# Reading a Protein Interface One Mutation at a Time

Our target today is a helicase associated domain-containing protein from Streptomycetaceae, and the chain we work with may be only one domain of it.

Target sequence: MQPLQAPSPTPAAGRAAKGPSKASQAFQRGLAALTQYIAREGHHRVPRSHTEQITVEGEVTPVRLGVFMSNTKQRRDKLGDPQRAALRELGIEWA

Against it we set a minibinder, a small single-chain protein of 93 residues.

Starting binder sequence: EKLSELLNKEWFGREYKGKSNYYYGELFGKNYKLEVIAEYDKEVKSYEYKAFERDKETGELVAKLMDYFVQYEEDIEDLKEIFEKYEKIILNQ

Folding the sequences together gives this model.
């Protein structure tokens, strides 16, 4: 499949750092954004268009939290046990 | 043939340049068909892939199977896996 040109893909952090897989990093950022959202708003009803700003290594980083919630729910059958547990700890019932 | 290969073929001939675009694919099973559409969602500002199950003869909607947003290259691999799942289901129905 040819890469899609219309979405603005988020490359790895622009540094040559090697660490957890890109998928694991994306989930961890989504989880951090969700945690922050719930702490501020008192609930997990995230609008689909919502972007949450989080701090990663001292840099303010946007996370499309609404999309993260929607896509993660769509692929919930692929969640590993640690990911499922983390979401359930935050009150996400479909996890 | 595999839906993931059909989607690659259909997608291959199109480019998306910041306008609402329409990617379309169909896979016919015994009684139903899988219909796949890709559209730009203006509120989310992202491309959304949708998949529908329809009656093969009438085209009536049976079920909305999927919504999935493509933001990163790895989302394309997820999308392929999702479509392969529905491909198997549709071909056996």
């Amino acid at each position: 499949m040819q890469p899609l040109q219309a979405p603005s893909p988020t490359p790895a952090a622009g540094r040559a750092a090697k660490g957890p897989s890109k998928a694991s990093q994306a989930f961890q950022r989504g989880l951090a954004a969700l945690t922050q959202y719930i702490a501020r708003e008192g609930h997990h009803r995230v609008p689909r268009s919502h972007t949450e700003q989080i701090t990663v290594e001292g840099e303010v980083t946007p996370v499309r939290l609404g999309v993260f919630m929607s896509n993660t729910k769509q692929r919930r059958d692929k969640l590993g046990d640690p990911q499922r547990a983390a979401l359930r700890e935050l009150g996400i019932e479909w996890a | 043939e595999k839906l993931s290969e059909l989607l690659n073929k259909e997608w291959f001939g199109r480019e998306y340049k910041g306008k609402s675009n329409y990617y379309y694919g169909e896979l016919f099973g015994k009684n139903y068909k899988l219909e796949v559409i890709a559209e730009y969602d203006k509120e989310v500002k992202s491309y959304e892939y949708k998949a529908f199950e329809r009656d093969k003869e009438t085209g009536e909607l049976v079920a909305k199977l999927m919504d999935y947003f493509v933001q990163y290259e790895e989302d394309i691999e997820d999308l392929k896996e999702i479509f392969e799942k529905y491909e198997k289901i549709i071909l056996n129905q």

Everything here is computed, structures and outcomes alike: when I say a mutation helps or hurts, that is a forecast about binding, and nobody has measured it.

Now the site. The starting binder sits against target helix residues Val67, Ser70, Asn71, Gln74 and Arg75, with strand residue Arg64 and loop residue Arg48 alongside. Three arginines give this surface a strong positive character, while Val67 offers a nonpolar spot.

The binder answers with two elements. From its strands and the adjoining loops, Phe69 touches Arg48, Val67 and Ser70, Tyr68 covers Asn71, Gln74 and Arg75, and Glu48 forms a salt bridge with Arg48. From its second helix, Asp78 and Glu81 both pair with Arg75, and Ile82 rests against that same arginine. Backbone hydrogen bonds from binder residues 44, 45, 67, 69 and 78 add to the contact.

Each variant below starts from the working design, meaning the best one so far. As each mutation appears, try to guess its fate before reading on.

## 1. Ser46Lys with Asp78Glu

The first variant changes two binder residues. Ser46, on the third strand, hydrogen-bonds to target Arg64. Asp78, on the second helix, forms a salt bridge with target Arg75, touches its side chain, and adds a backbone hydrogen bond.

Were the binder to take on Ser46Lys and Asp78Glu, the predicted result would be a large loss of binding. The starting binder remains the working design.

No reliable contacts can be read for the new residues. A likely contributor is charge: lysine brings a positive group towards Arg64, which is also positive. Asp78Glu keeps its negative charge but is longer, and the pair doesn't tell us how much each mutation matters.

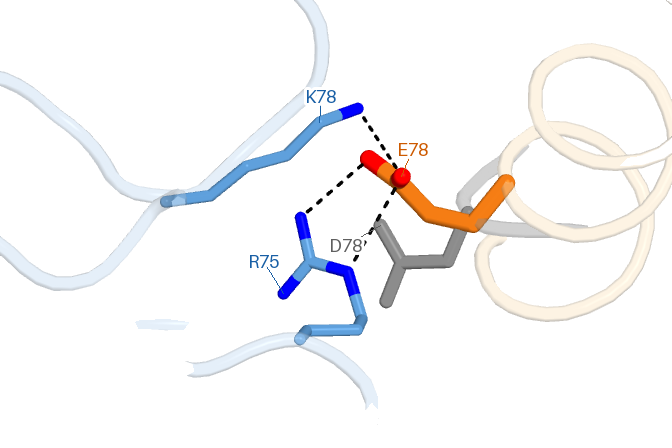
Close-up of Asp78Glu near target residues Arg75 and Lys78, with the old side chain in gray, the new one in orange and the target's residues in blue. Here and below, any dashes link polar atoms that lie close in one sampled model; some don't hold up in repeat predictions, and the text doesn't count them.

## 2. Phe69Glu

Phe69 sits on the binder's fourth strand. Its ring touches target residues Arg48, Val67 and Ser70, and its backbone hydrogen-bonds to Asn71. This variant replaces the ring with a negatively charged side chain.

Phe69Glu is predicted to leave the binder's hold on the target much looser than in the working design, which therefore stays unchanged.

The model gives no dependable placement for Glu69. The probable reason is the loss of a large nonpolar surface beside Val67; having Arg48 nearby does not seem to make up for it.

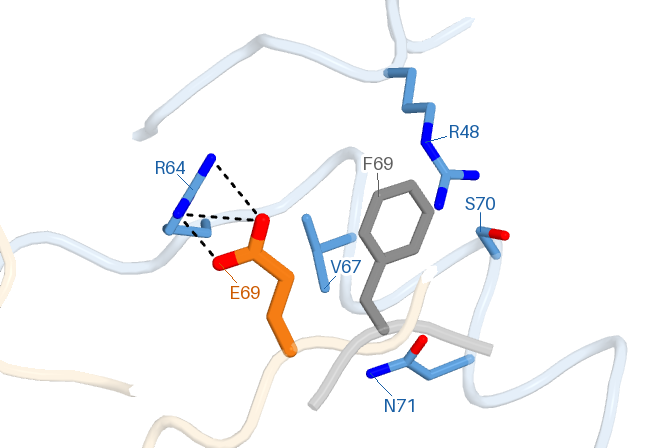
Close-up of Phe69Glu, with target residues Arg48, Arg64, Val67, Ser70 and Asn71 drawn.

## 3. Ile89Gln

Ile89 lies on the binder's second helix and has no steady contact with the target. The mutation swaps a greasy side chain for a polar one.

The binder bearing Ile89Gln is predicted to engage the target about as tightly as the working design does. It isn't carried forward.

Gln89 makes no steady target contact either. With nothing gained or lost at the interface, a flat result is easy to accept.

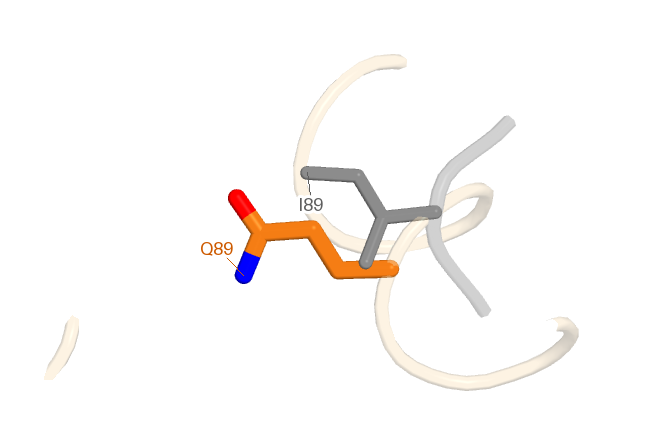
Close-up of Ile89Gln, where no target residue is close enough to be drawn.

## 4. Phe69Asp with Val70Trp

We return to Phe69, with its contacts to target Arg48, Val67 and Ser70, and this time aspartate takes its place. Next door, Val70, which has no steady target contact, becomes tryptophan.

Were the binder to take on both mutations, the model expects a large loss of binding. The working design stands.

Neither new side chain has a trustworthy position. Asp69 is small and charged where a ring had been, which probably hurts as Glu69 did, but the bulky Trp70 may share the blame.

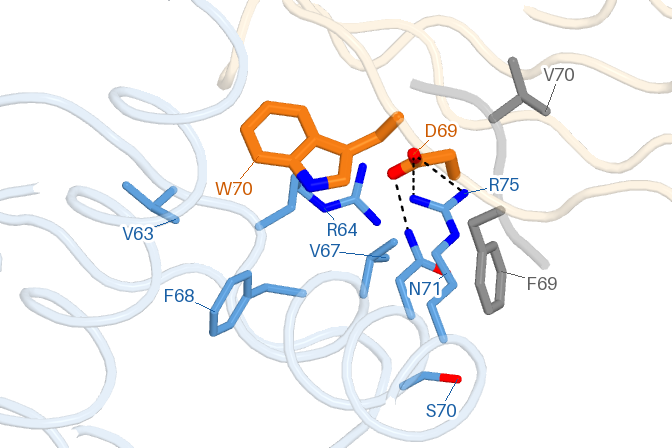
Close-up of Phe69Asp and Val70Trp, with target residues including Arg64, Val67, Ser70, Asn71 and Arg75 drawn.

## 5. Phe12Met with Glu81Lys

Phe12 is in a binder loop, with no steady contact to the target. Glu81, on the second helix, forms a salt bridge with target Arg75. The variant makes the first a methionine and the second a lysine.

Together, Phe12Met and Glu81Lys are predicted to leave the binder's grip looser than before, a plain loss. The working design is kept.

The new contacts can't be read with confidence. Glu81Lys reverses the charge facing Arg75, so repulsion may replace attraction. Phe12Met changes at the same time, however, and its share is unknown.

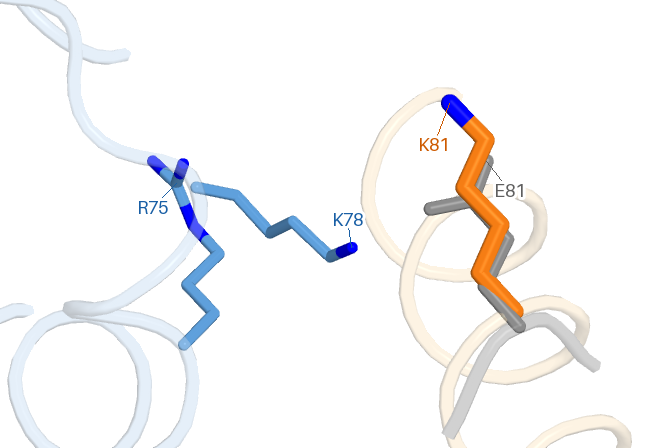
Close-up of Glu81Lys, with target residues Arg75 and Lys78 drawn.

## 6. Tyr68Asn with Glu73Asp

Tyr68, on the binder's fourth strand, spreads over target residues Asn71, Gln74 and Arg75. Here it becomes asparagine. Glu73, on the second helix and without steady target contact, becomes aspartate.

The binder bearing this pair is predicted to engage the target less tightly than the working design does. Again, nothing is carried forward.

The model offers no firm contacts for either replacement. Asparagine is much smaller than tyrosine and has no ring, so it probably covers less of that three-residue patch. Glu73Asp keeps its charge, though its effect isn't isolated.

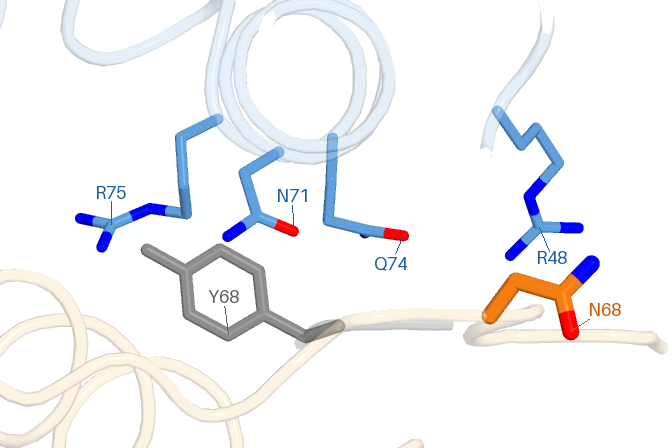
Close-up of Tyr68Asn laid onto the earlier design's pose, with target residues Arg48, Asn71, Gln74 and Arg75 drawn.

## 7. Phe12Val with Ile82Val

Phe12 comes up again, still without a steady target contact, and now turns into valine. Ile82, on the second helix, lies against target Arg75 and also turns into valine.

Were the binder to take on Phe12Val and Ile82Val, the predicted result would be a large loss of binding. The working design remains in place.

There is no reliable view of the new contacts. Valine is slightly smaller than isoleucine and might touch Arg75 less, but that hardly explains a drop of this size. The contacts leave the cause open, and Phe12 may matter in some way they don't show.

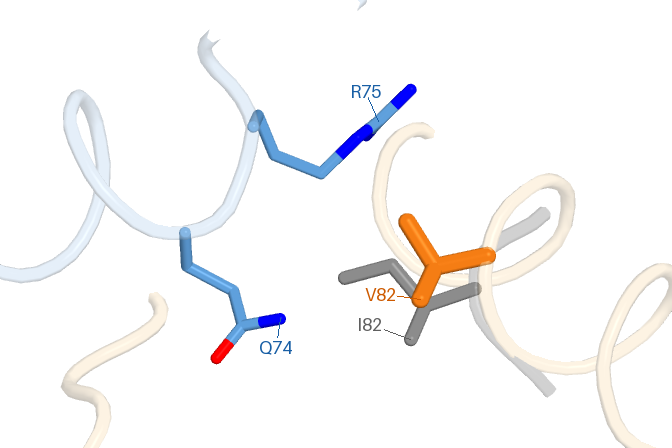
Close-up of Ile82Val laid onto the earlier design's pose, with target residues Gln74 and Arg75 drawn.

## 8. Glu48Asp with Glu81Gly

Two salt bridges are in play. Binder Glu48, on the third strand, pairs with target Arg48; binder Glu81, on the second helix, pairs with target Arg75. The first is shortened to aspartate, and the second is cut back to glycine.

This variant is predicted to hold the target more loosely than the working design, by a plain margin. We keep what we had.

The replacement contacts are too uncertain to describe. Glycine has no side chain to pair with Arg75, a likely cost. Asp48 keeps the charge on a shorter side chain, and its own effect can't be separated.

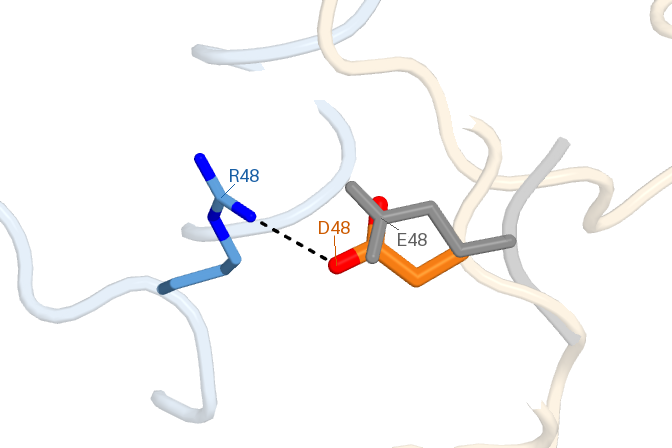
Close-up of Glu48Asp, with target residue Arg48 drawn.

## 9. Asp67Gln

Asp67 is on the fourth strand, and its backbone hydrogen-bonds to target Gln74. The mutation exchanges its charged side chain for a longer, neutral amide.

The binder bearing Asp67Gln is predicted to engage the target more tightly than the working design does, a plain improvement. It becomes the new working design.

The backbone bond to Gln74 survives, and Gln67 adds a hydrogen bond to target Ser70. Contact between binder Met66 and Gln74 disappears. The extra polar contact is the likely benefit, and it seems to outweigh that loss.

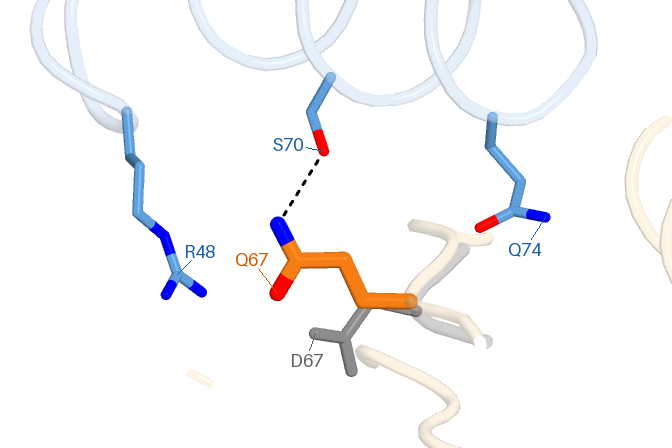
Close-up of Asp67Gln, with target residues Arg48, Ser70 and Gln74 drawn.

## 10. Leu65Phe

Leu65 is on the same strand and only grazes target Gln74. Phenylalanine puts a larger, aromatic side chain there.

Were the binder to take on Leu65Phe, the forecast is a plain loss of binding. The Gln67 variant stays as the working design.

Phe65 still only grazes Gln74, while the binder as a whole shifts its pose. The listed contacts don't explain the loss; the larger ring may simply fit less well.

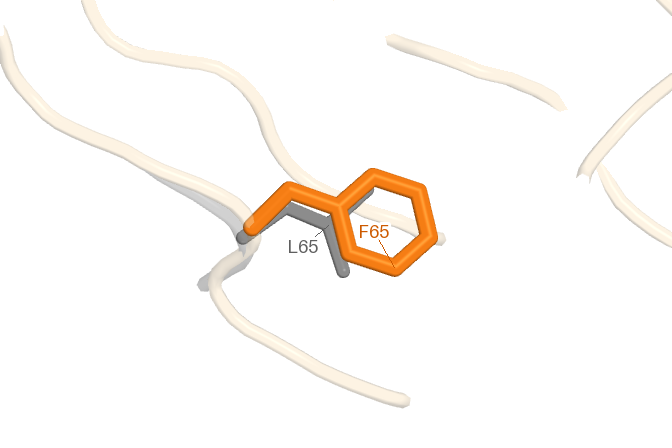
Close-up of Leu65Phe with the old binder laid onto the new pose, where no target residue is close enough to be drawn.

## 11. Tyr68Trp with Tyr86Thr

Tyr68 still covers target Asn71, Gln74 and Arg75, and this variant tries a larger aromatic, tryptophan. On the second helix, Tyr86, which makes slight contact with Gln74, becomes threonine.

The two mutations are predicted to leave the binder's hold plainly looser than in the working design, so neither is carried forward.

Trp68 keeps all three of its predecessor's contacts, but Thr86 has no steady one. The pose shifts: binder Met66 gains Gln74, Phe69 gains Arg48, and Lys85 pairs with target Asp77. Against that, Gln67 loses Ser70 and Glu81 loses Arg75. Those two lost polar contacts may account for the result, though which mutation causes them is unclear.

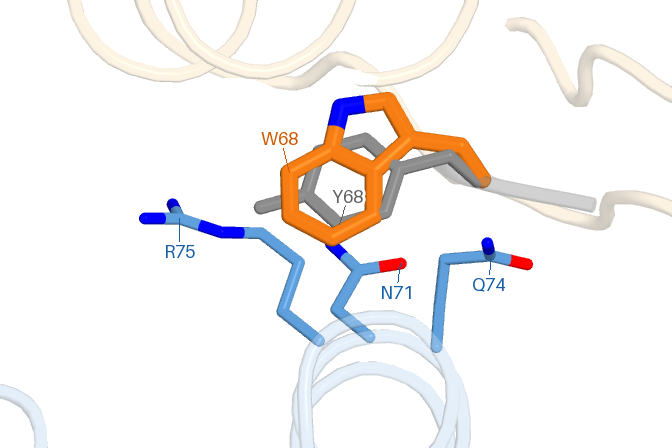
Close-up of Tyr68Trp, with target residues Asn71, Gln74 and Arg75 drawn.

## 12. Asp41Thr with Ser46Ala

In the working design, binder Asp41, on the second strand, forms a salt bridge with target Arg48. Ser46 now only brushes Arg64. They become threonine and alanine.

The binder bearing Asp41Thr and Ser46Ala is predicted to engage the target less tightly than the working design does, again by a plain margin. The working design is unchanged.

Thr41 makes no steady contact, and Ala46 brushes Arg64 much as serine did. The pose moves, and Phe69 touches Arg48. Losing a negative partner for Arg48 is the likelier cost, but the mutations were not tried apart.

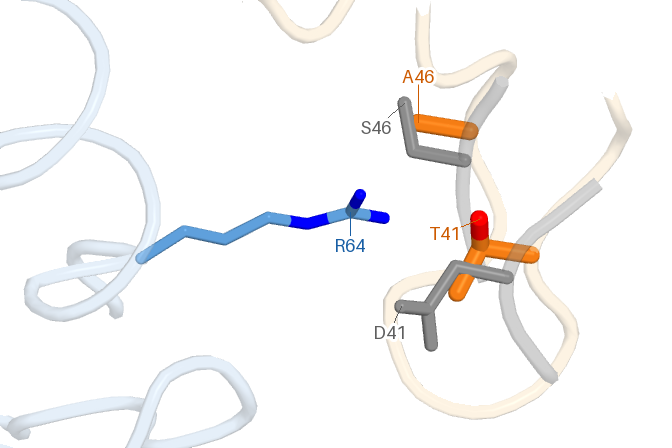
Close-up of Ser46Ala and Asp41Thr with the old binder laid onto the new pose, and target residue Arg64 drawn.

## 13. Ser46Leu with Ile89Gln

Position 46 returns, where serine only brushes target Arg64, and this time the replacement is leucine. Ile89Gln also returns, at a helix position without steady target contact.

Were the binder to take on this pair, the predicted result would be a plain improvement in binding. Both mutations enter the working design.

Leu46 now rests against Arg64 and Val67, and Phe69 gains contact with Arg48. Gln89 still has no steady contact. A larger nonpolar side chain beside Val67 is the probable source of the gain, although the pair leaves some doubt.

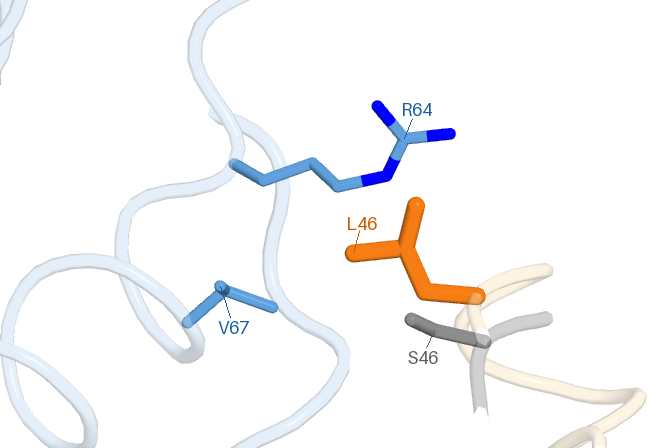
Close-up of Ser46Leu, with target residues Arg64 and Val67 drawn.

## 14. Gln67Leu with Tyr68Glu

This variant alters two neighbors on the fourth strand. Gln67 holds target Gln74 through its backbone, and Tyr68 covers Asn71, Gln74 and Arg75. They become leucine and glutamate.

With both in place, the binder's hold on the target is predicted to be much looser than in the working design, which we retain.

No new contacts can be assigned with confidence. Glutamate could in principle attract Arg75, but it lacks tyrosine's ring, and leucine lacks glutamine's polar group. Either loss may contribute.

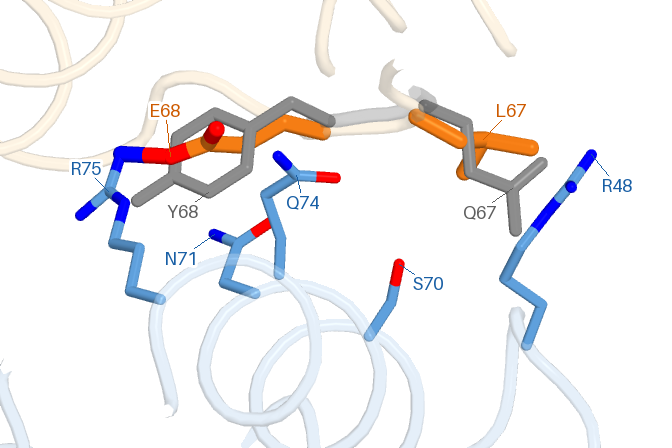
Close-up of Tyr68Glu and Gln67Leu, with target residues Arg48, Ser70, Asn71, Gln74 and Arg75 drawn.

## 15. Ile82Met with Lys85Phe

Both mutations fall on the second helix. Ile82 touches target Arg75 and becomes methionine. Lys85 has no steady target contact and becomes phenylalanine.

The binder bearing Ile82Met and Lys85Phe is predicted to engage the target more tightly than the working design does, a plain gain. Both are carried forward.

Met82 reaches Gln74 as well as Arg75. Phe85 lies against target Ala6 and Pro7, in a loop near the start of the chain. The pose shifts, and Glu81 pairs with target Lys78. Added nonpolar contact is a reasonable explanation, without saying which mutation gives more.

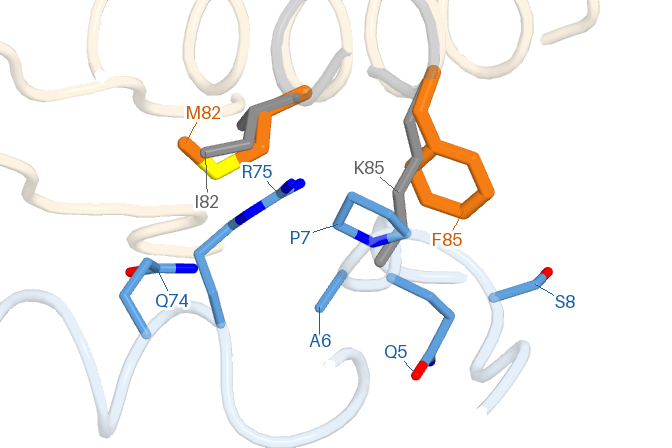
Close-up of Ile82Met and Lys85Phe with the old binder laid onto the new pose, and target residues including Ala6, Pro7, Gln74 and Arg75 drawn.

## 16. Gln93Arg

Gln93 is the binder's last residue, and it lightly touches target Gln2 and Leu4. Arginine makes it longer and positively charged.

Were the binder to take on Gln93Arg, the prediction is essentially no change in binding. The working design stays as it is.

Arg93 has no steady target contact, and the pose shifts somewhat. Since the original touch was slight, losing it probably costs little.

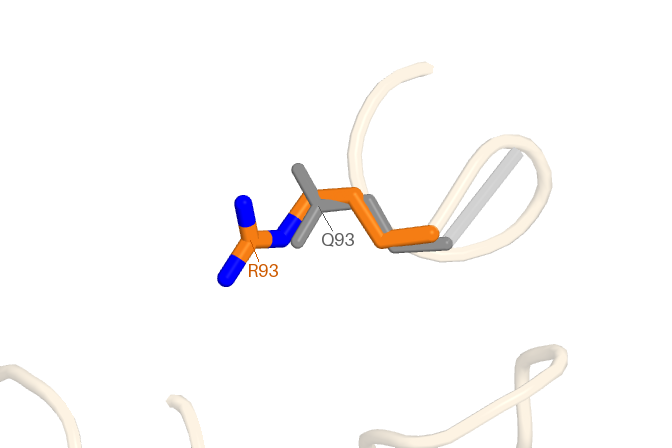
Close-up of Gln93Arg with the old binder laid onto the new pose, where no target residue is close enough to be drawn.

## 17. Asn31Lys with Phe69Tyr

Phe69 still touches target Arg48, Val67 and Ser70, with its backbone bonded to Asn71. Tyrosine keeps the ring and adds a hydroxyl. Asn31, in a loop without steady target contact, becomes lysine.

The pair is predicted to leave the binder's hold about as it was, and the working design is not replaced.

Tyr69 keeps Arg48, Val67 and the backbone bond, but loses Ser70. Lys31 touches nothing steadily, and the pose shifts. Keeping an aromatic ring probably preserves most of what this position offers.

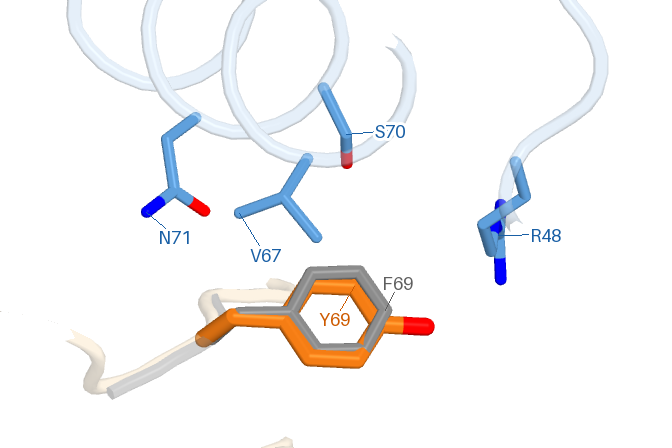
Close-up of Phe69Tyr with the old binder laid onto the new pose, and target residues Arg48, Val67, Ser70 and Asn71 drawn.

## 18. Ala63Gln with Phe69Tyr

Phe69Tyr appears again, at the same contacts, now with a different companion. Ala63, on the fourth strand, lightly touches target Pro3 and becomes glutamine.

The binder bearing Ala63Gln and Phe69Tyr is predicted to engage the target far less tightly than the working design does. The working design stands.

Neither new residue has a dependable placement. Since Phe69Tyr came through almost neutral alongside Asn31Lys, suspicion falls on the larger, polar Gln63, or on the combination. Ala63Gln alone was never tried.

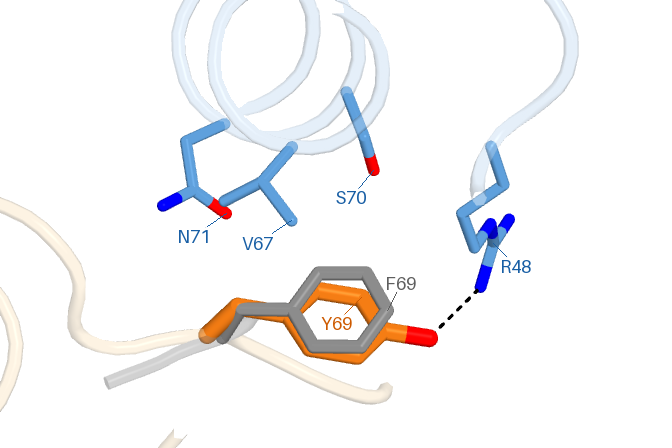
Close-up of Phe69Tyr, with target residues Arg48, Val67, Ser70 and Asn71 drawn.

## The design we end with

The best design overall is the working design that took on Ile82Met and Lys85Phe. It also carries Asp67Gln, Ser46Leu and Ile89Gln, and its predicted binding is far better than that of the starting binder.

Final binder sequence: EKLSELLNKEWFGREYKGKSNYYYGELFGKNYKLEVIAEYDKEVKLYEYKAFERDKETGELVAKLMQYFVQYEEDIEDLKEMFEFYEKQILNQ

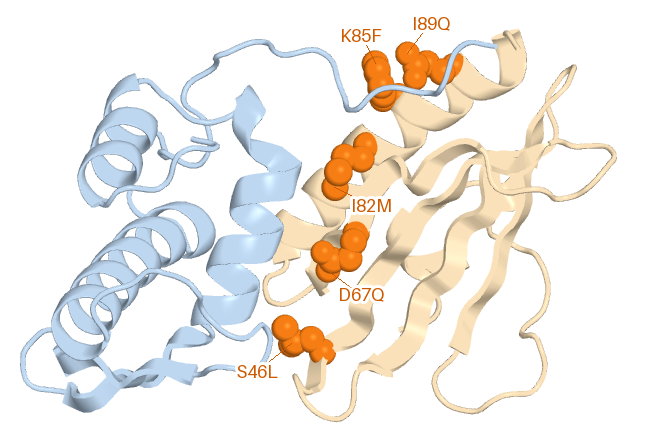
The whole final complex, with the target in pale blue, the binder in pale orange, and the side chains that differ from the start shown as orange spheres.

## What this target wants from a binder

The predictions favor an aromatic ring at binder position 69, against target Arg48 and Val67. Phenylalanine is the safe choice; tyrosine is roughly neutral in one pairing and part of a large loss in another. Acids there are best avoided. At position 68, tyrosine suits Asn71, Gln74 and Arg75, and every replacement tried coincides with a predicted loss, though always alongside a second mutation.

Next to these, glutamine at 67 is favored on its own evidence, for its polar contact with Ser70. Leucine at 46 looks favorable beside Arg64 and Val67, while lysine and alanine appear only in losing pairs.

The target's arginines call for negative partners. The predictions favor keeping Asp41 and Glu48 for Arg48, and Asp78 and Glu81 for Arg75. In the final model, Asp75 and Asp78 also pair with Arg15. Removing or reversing these charges is a poor bet, even though the paired trials leave individual costs uncertain.

On the second helix, methionine at 82 and phenylalanine at 85 are favored together, extending nonpolar contact to Ala6 and Pro7. Leu4 adds another nonpolar spot, touched in the final model by Leu65, Gln89 and Ile90. Leucine at 65 is better left alone, and enlarging Ala63 looks risky. Positions 89 and 93 seem tolerant of the single changes tried. Phe12 deserves caution: both variants that alter it are predicted to bind worse, for reasons the contacts do not reveal.